The starting design was an antibody Fv set against a site-specific integrase from Betaproteobacteria, possibly just one domain of it. All structures and binding changes here were predicted by a computational model rather than observed.

Target: MTPLRQQMVDAMQVRGLAVRTQQTYVDALARMAKYYGRSPAQLDAAQIEAYMLHLSKDLRRSFSTINQVSSASRFLFRHVLD

Starting design: VH: QVQLVQSGAEVQKPGASVKVSCKASGYTFDESSINWVRQATGQGLEWMGWMDPFMGVIGYAQKFQGRVTLTRNTSISTAYMELTSLRSEDTAVYYCATVYKDYKRGKEDEYYWGQGTLVTVSS VL: DIQLTQSPSSLSASVGDSVTITCRASQGIGRYLAWYQQRPGKVPEVLIYAASRLESGVPSRFSGSGSGTDFTLTISSLQPEDVATYYCQKGGQGPKTFGQGTRLEIK

Numbering runs sequentially along each chain, and residues without a heavy-chain or light-chain label belong to the target. CDR-H2 lay against the target's helices, while CDR-H1 reached its N-terminal end. CDR-H1, CDR-H3 and the light chain together lined the stretch from Tyr35 to Asp44, most of it loop.

## Candidate 1: the three heavy-chain loops

Carrying heavy-chain D30N+S33Y+F54H+V99I, the binder was predicted to bind far worse than the starting design. No reliable pose emerged. Heavy-chain Phe54 in CDR-H2 had nestled among Leu4, Arg5, Met8, Pro40 and Leu76, a largely hydrophobic patch that may suit polar histidine poorly. Heavy-chain Asp30 had hydrogen-bonded to the backbone of Leu4 and Arg5, and asparagine removed its charge.

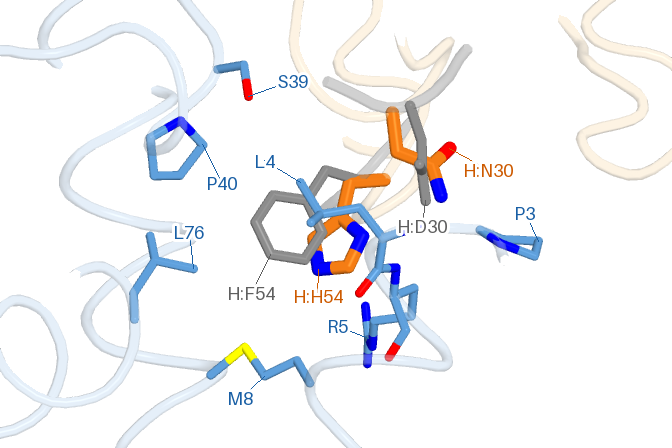
Heavy-chain F54H+D30N is overlaid on the earlier pose near Leu4, Arg5 and Met8, with old side chains gray, new ones orange and target residues blue. Only one of the repeated predictions is pictured each time, with dashes for its possible hydrogen bonds; only those that persist from model to model count as bonds in the text.

## Candidate 2: two backbone partners

Relative to the working design, still the original, heavy-chain S33R + light-chain K96A greatly weakened the predicted association. Heavy-chain Ser33 (CDR-H1) and light-chain Lys96 (CDR-L3) had hydrogen-bonded to the backbone of Ser39 and Gly37, respectively. The pose became uncertain, but arginine plausibly crowded the loop, and alanine has no side-chain donor.

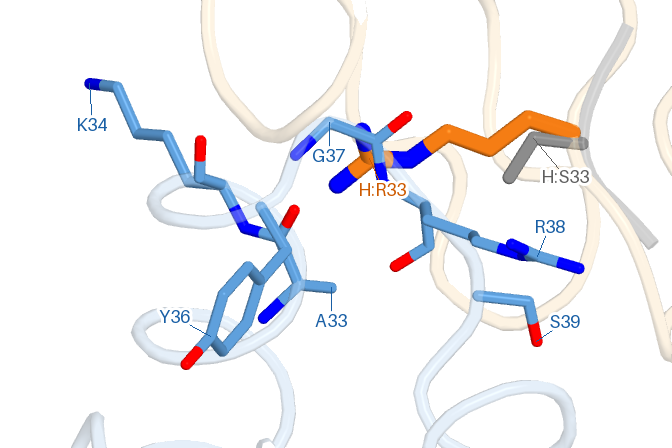
Heavy-chain S33R is overlaid on the earlier pose beside Gly37, Arg38 and Ser39.

## Candidate 3: two aromatic swaps

Within the binder, heavy-chain F54W+K101Y sharply decreased predicted affinity. Heavy-chain Lys101 in CDR-H3 had formed a salt bridge with Asp44, which tyrosine cannot do, and tryptophan may have fitted the Met8 patch less well. Without a dependable pose, both remained inferences.

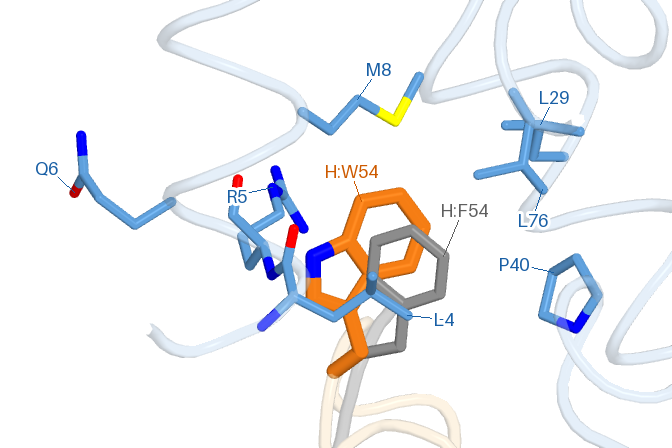
Heavy-chain F54W is overlaid on the earlier pose among Leu4, Met8, Pro40 and Leu76.

## Candidate 4: hydroxyls in CDR-H1

The computed verdict on heavy-chain D30S+S33T was greatly reduced binding, with no settled pose. Aspartate's negative charge suits the exposed backbone amides at the start of a helix, as at Leu4 and Arg5, and serine gave that up. Threonine's extra methyl may also have crowded Ser39.

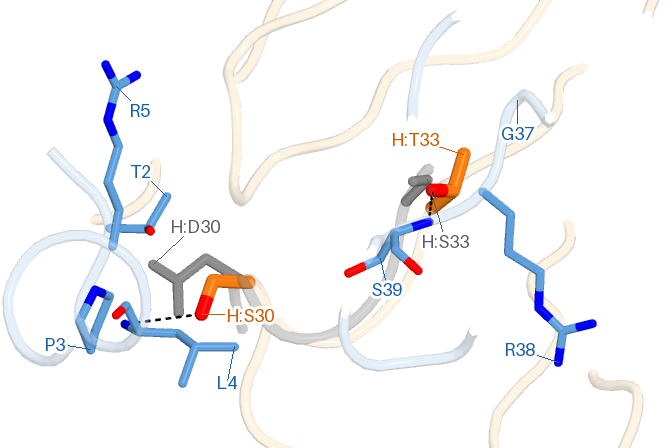
Heavy-chain D30S+S33T appears with Leu4, Arg5 and Ser39.

## Candidate 5: across both chains

Carrying heavy-chain D30S+E31Y+K101R + light-chain Q93Y, the binder was expected to bind far worse than the working design and could not be placed reliably. Heavy-chain Asp30 again lost its charge. Bulkier side chains replaced heavy-chain Glu31, whose backbone had bonded to Ser39 and Gln42, heavy-chain Lys101 at Asp44, and light-chain Gln93 at Tyr35. No single cause could be separated.

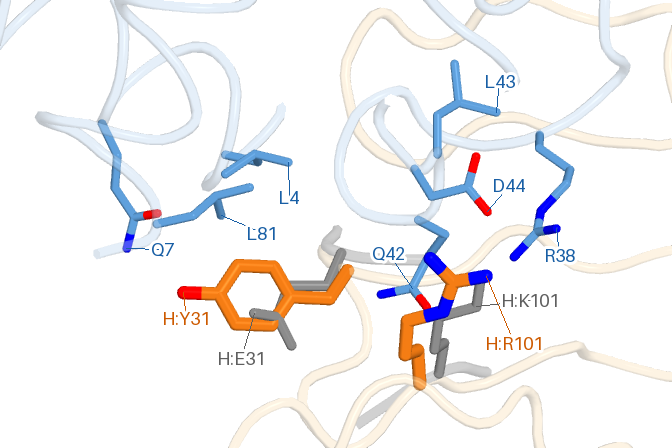
Heavy-chain E31Y+K101R appears with Arg38, Gln42 and Asp44.

## Candidate 6: arginines and a glycine

Relative to the working design, heavy-chain T28N+F54R+V57G+Y103R greatly weakened the modelled association, leaving the pose unresolved. Arginine probably suited the hydrophobic patch near Arg5 badly, and glycine removed the side chain with which heavy-chain Val57 had met Ala30 and Lys34. Heavy-chain Tyr103 had bonded to the backbone of Gln42 and Leu43, whereas heavy-chain Thr28 had only grazed the target.

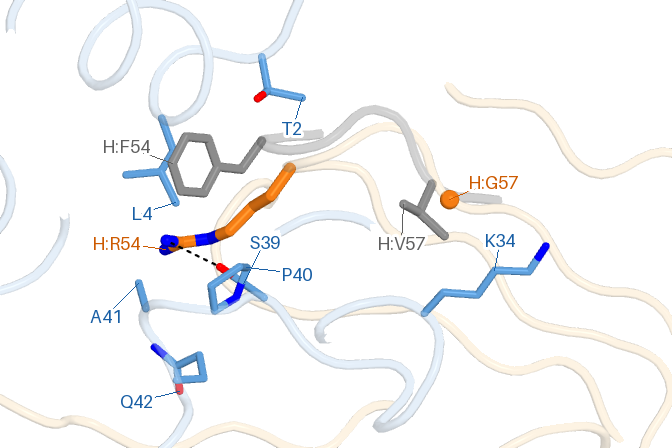
Heavy-chain F54R+V57G appears with Leu4, Lys34 and Pro40.

## Candidate 7: CDR-H2 and both third loops

Within the binder, heavy-chain M55W+V99K + light-chain Q93I+K96H sharply decreased computed affinity, and no trustworthy pose remained. Flexible heavy-chain Met55 had fitted against Leu29, Ala30 and Pro40, where rigid tryptophan might not. Heavy-chain Val99 had rested on Arg38, which could repel a lysine. The light-chain swaps replaced the partners of Tyr35 and Gly37.

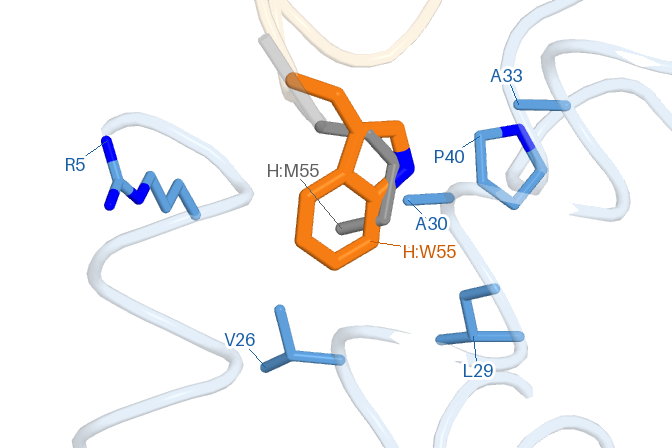
Heavy-chain M55W appears with Leu29, Ala30 and Pro40.

## Candidate 8: around the target's loop

The predicted verdict on heavy-chain D52A+V99I+Y103K + light-chain G92N was greatly reduced binding. Alanine could not keep the hydrogen bond from heavy-chain Asp52 in CDR-H2 to Ser39, and lysine replaced the ring that had lain on Gln42. Either might have mattered, but the pose was too uncertain to tell.

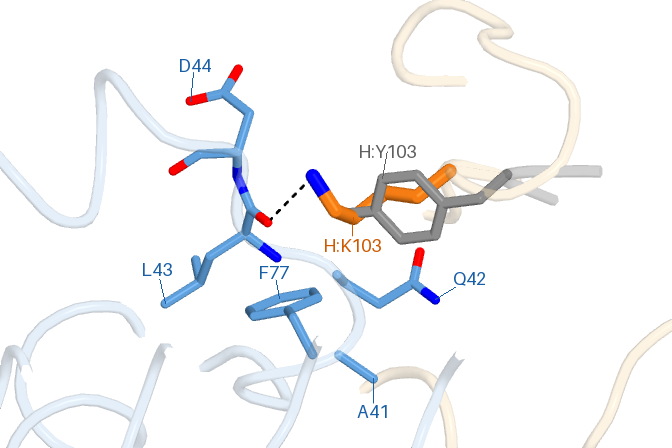
Heavy-chain Y103K appears with Gln42, Leu43, Asp44 and Phe77.

## Candidate 9: facing two tyrosines

Carrying light-chain Y32F+Q93N, the binder was predicted to bind worse than the working design. Light-chain Phe32 in CDR-L1 added Tyr35 to the old contact with Tyr36, and light-chain Asn93 gained a backbone hydrogen bond to Tyr35. Elsewhere, heavy-chain Asp30 traded Pro3 and Arg5 for Thr2, and heavy-chain Trp50 left Ala33. These mixed changes did not clearly explain the decline.

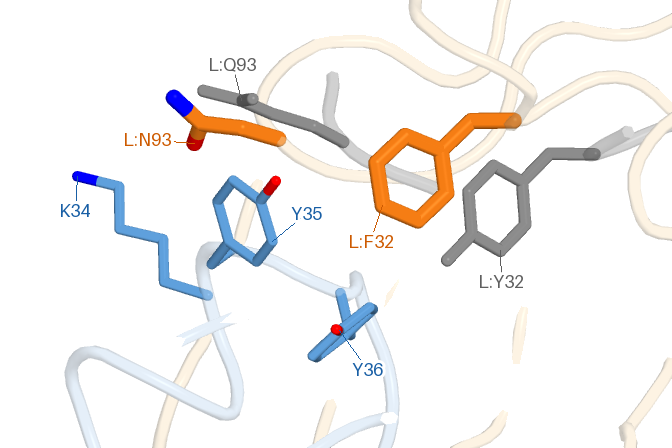
Light-chain Q93N+Y32F appears with Lys34, Tyr35 and Tyr36.

## Candidate 10: either side of Gln42

Relative to the working design, heavy-chain E31S+Y100L strengthened the predicted association, and both swaps were carried forward. Heavy-chain Ser31 kept the backbone hydrogen bonds to Ser39 and Gln42, which need no glutamate. Heavy-chain Leu100 in CDR-H3 only brushed Gln42, where tyrosine had packed, but heavy-chain Lys101 now leaned on it and heavy-chain Thr28 met Pro3. Smaller side chains may have let the loops settle.

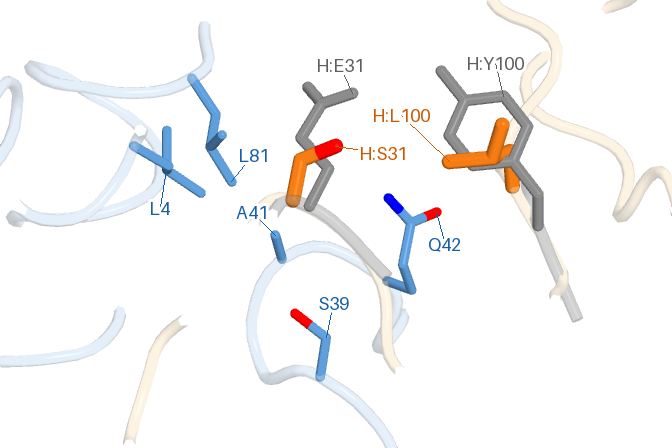
Heavy-chain E31S+Y100L appears with Ser39, Ala41 and Gln42.

## Candidate 11: one smaller, one larger

Within the binder, heavy-chain S33G+V57I increased predicted affinity, giving a new working design. Heavy-chain Ile57 in CDR-H2 reached Ala33 as well as Ala30 and Lys34, its extra carbon plausibly suiting this alanine-rich helix face. Glycine surrendered the hydrogen bond to Ser39 but may have made room: heavy-chain Ser31 gained a side-chain bond to Gln42, and heavy-chain Lys101 reached Leu43. A few contacts lapsed, including that of heavy-chain Trp50 with Ala33.

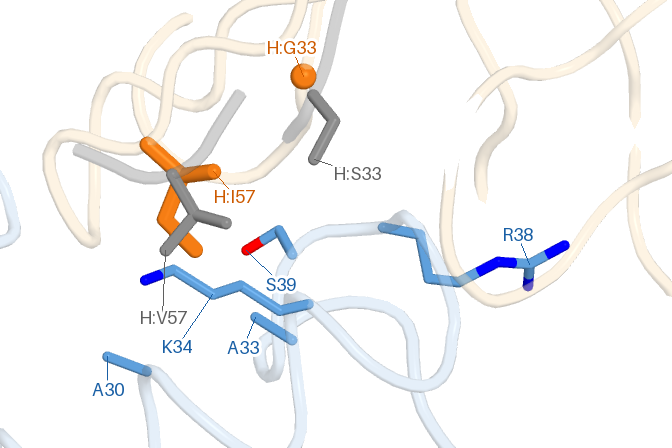
Heavy-chain V57I+S33G appears with Ala30, Ala33, Lys34 and Ser39.

## Candidate 12: CDR-H3 and CDR-L1

The computed verdict on heavy-chain Y103F+R105N+K107Y + light-chain G30K was improved binding, and all four swaps joined the working design. Heavy-chain Tyr103 had by then lost steady contact, whereas phenylalanine packed against Gln42, Leu43, Asp44 and Phe77, a partly hydrophobic surface likely to welcome a plain ring. Heavy-chain Tyr107 lay on Asp44, which lysine had only skimmed.

Light-chain Lys30 reached where glycine could not, forming hydrogen bonds to Tyr35 and His54 and a salt bridge with Asp58. Heavy-chain position 105 made no lasting contact before or after. The gain could not be assigned to one swap.

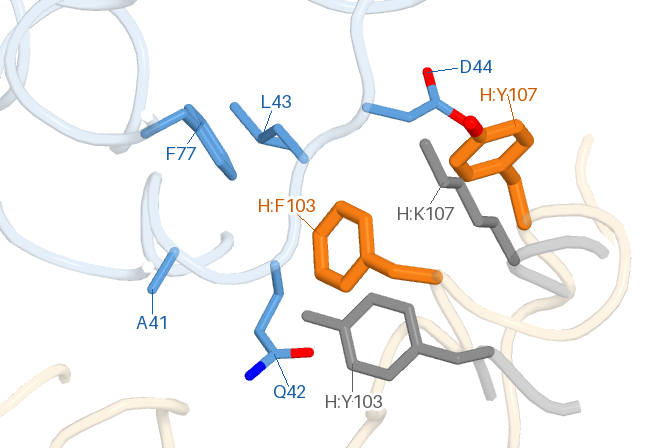
Heavy-chain Y103F+K107Y appears with Gln42, Leu43, Asp44 and Phe77.

## Candidate 13: beside Arg38

Carrying heavy-chain G33S+W50R, the binder was expected to bind far worse than the working design, and its placement became unreliable. Serine restored the original residue near Ser39. Heavy-chain Trp50 in CDR-H2 had covered Gly37 and Arg38, so the likelier problem was replacing its broad ring with a positive charge next to another.

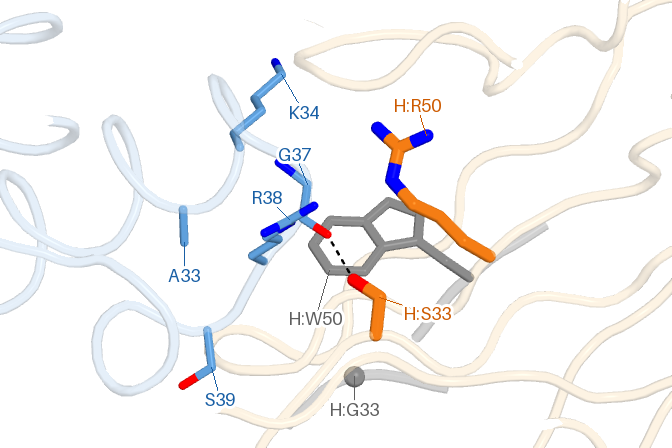
Heavy-chain W50R+G33S is overlaid on the earlier pose near Gly37, Arg38 and Ser39.

## Candidate 14: mostly CDR-H2

Relative to the working design, heavy-chain D52E+F54W+I57T+Y107N greatly weakened the modelled association. Heavy-chain Glu52 left Ser39 and hardly reached Arg38. Heavy-chain Trp54 gained Leu29 but lost Ala41, Leu76 and the backbone bond to Arg5. Smaller, polar heavy-chain Thr57 no longer held the helix, though heavy-chain Asn107 still met Asp44. A poorer CDR-H2 fit was the probable cause.

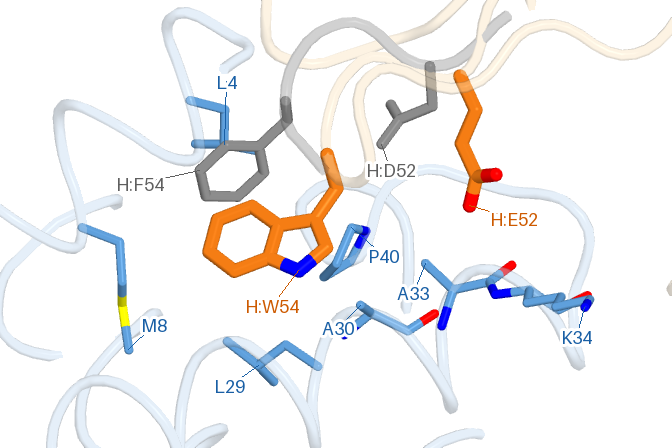
Heavy-chain F54W+D52E appears with Leu4, Met8, Leu29 and Pro40.

## Candidate 15: mostly CDR-H1

Within the binder, heavy-chain S31L+S32Y+G33R+F103I sharply decreased predicted affinity, with no credible pose. Three small residues lying along Ser39 and Gln42 became bulky, probably crowding the loop, and leucine could not keep serine's side-chain bond to Gln42. Isoleucine also removed the ring that had touched Phe77.

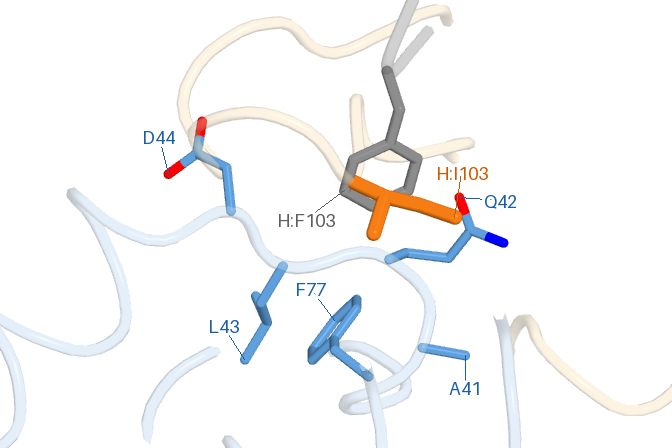
Heavy-chain F103I is overlaid on the earlier pose near Gln42, Leu43 and Phe77.

## Candidate 16: beside Ser39 and Pro40

The predicted verdict on heavy-chain D52S+M55L was greatly reduced binding. Serine shortened the side chain resting on Ser39, and branched leucine may have fitted between Leu29, Ala30 and Pro40 less readily than methionine. With no firm pose, the reason stayed open.

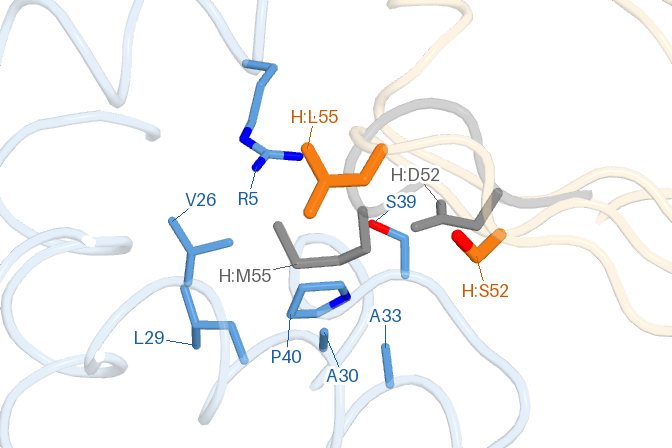
Heavy-chain M55L+D52S is overlaid on the earlier pose near Leu29, Ala30, Ser39 and Pro40.

## Candidate 17: the third loops

Carrying heavy-chain V99N + light-chain G92M, the binder was predicted to bind worse than the working design. Heavy-chain Asn99 exchanged packing on Arg38 for a backbone bond to Gln42, while light-chain Met92 pressed on Tyr36 and Arg38, which glycine had at most skirted. Despite some gains elsewhere, heavy-chain Ser31 lost bonds to Ser39 and Gln42 and heavy-chain Ile57 left Ala33, suggesting a costly shift.

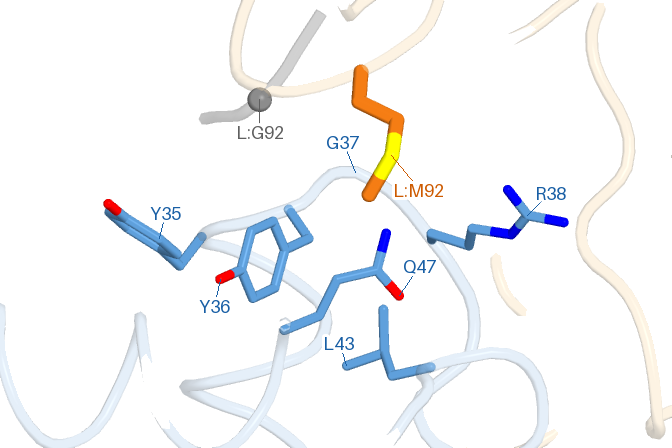
Light-chain G92M appears with Tyr36, Gly37 and Arg38.

## The final design

Candidate 12 was the best overall, carrying heavy-chain E31S+S33G+V57I+Y100L+Y103F+R105N+K107Y + light-chain G30K. It was predicted to bind far better than the start, with a confidently modelled interface.

Final design: VH: QVQLVQSGAEVQKPGASVKVSCKASGYTFDSSGINWVRQATGQGLEWMGWMDPFMGIIGYAQKFQGRVTLTRNTSISTAYMELTSLRSEDTAVYYCATVLKDFKNGYEDEYYWGQGTLVTVSS VL: DIQLTQSPSSLSASVGDSVTITCRASQGIKRYLAWYQQRPGKVPEVLIYAASRLESGVPSRFSGSGSGTDFTLTISSLQPEDVATYYCQKGGQGPKTFGQGTRLEIK

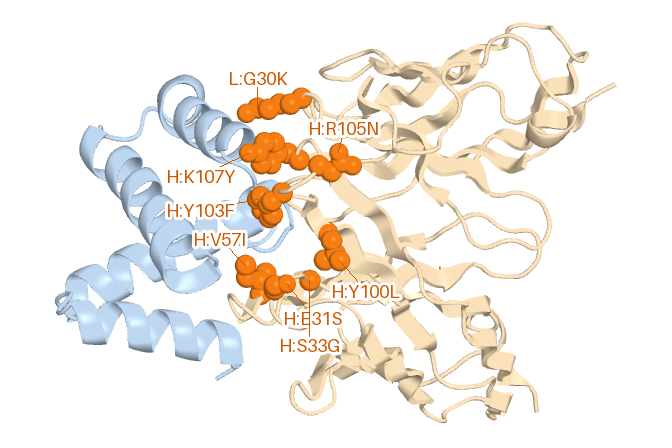
The final complex shows the target in pale blue, the binder in pale orange and the changed side chains as orange spheres.

No swap was tested alone, so these preferences are inferred from combinations. Against the target's helices, the predictions favored hydrophobic side chains of the right shape: heavy-chain Phe54 among Leu4, Met8 and Leu76, heavy-chain Met55 at Leu29, and heavy-chain Ile57 along Ala30 and Ala33.

Around the target's loop, they favored small residues at heavy-chain positions 31 to 33, heavy-chain Asp52 on Ser39, heavy-chain Trp50 and Val99 on Arg38, and heavy-chain Phe103 against Leu43 and Phe77. Charges sat where they had partners: heavy-chain Asp30 at the start of the first helix, heavy-chain Lys101 at Asp44, heavy-chain Asp109 at Arg38, light-chain Lys30 at Asp58, and light-chain Lys96 at the Gly37 backbone.

The predictions disfavored bulk beside Ser39, new positive charge facing Arg38, polar or oversized replacements on the hydrophobic patches, and local contacts gained at the expense of the wider fit.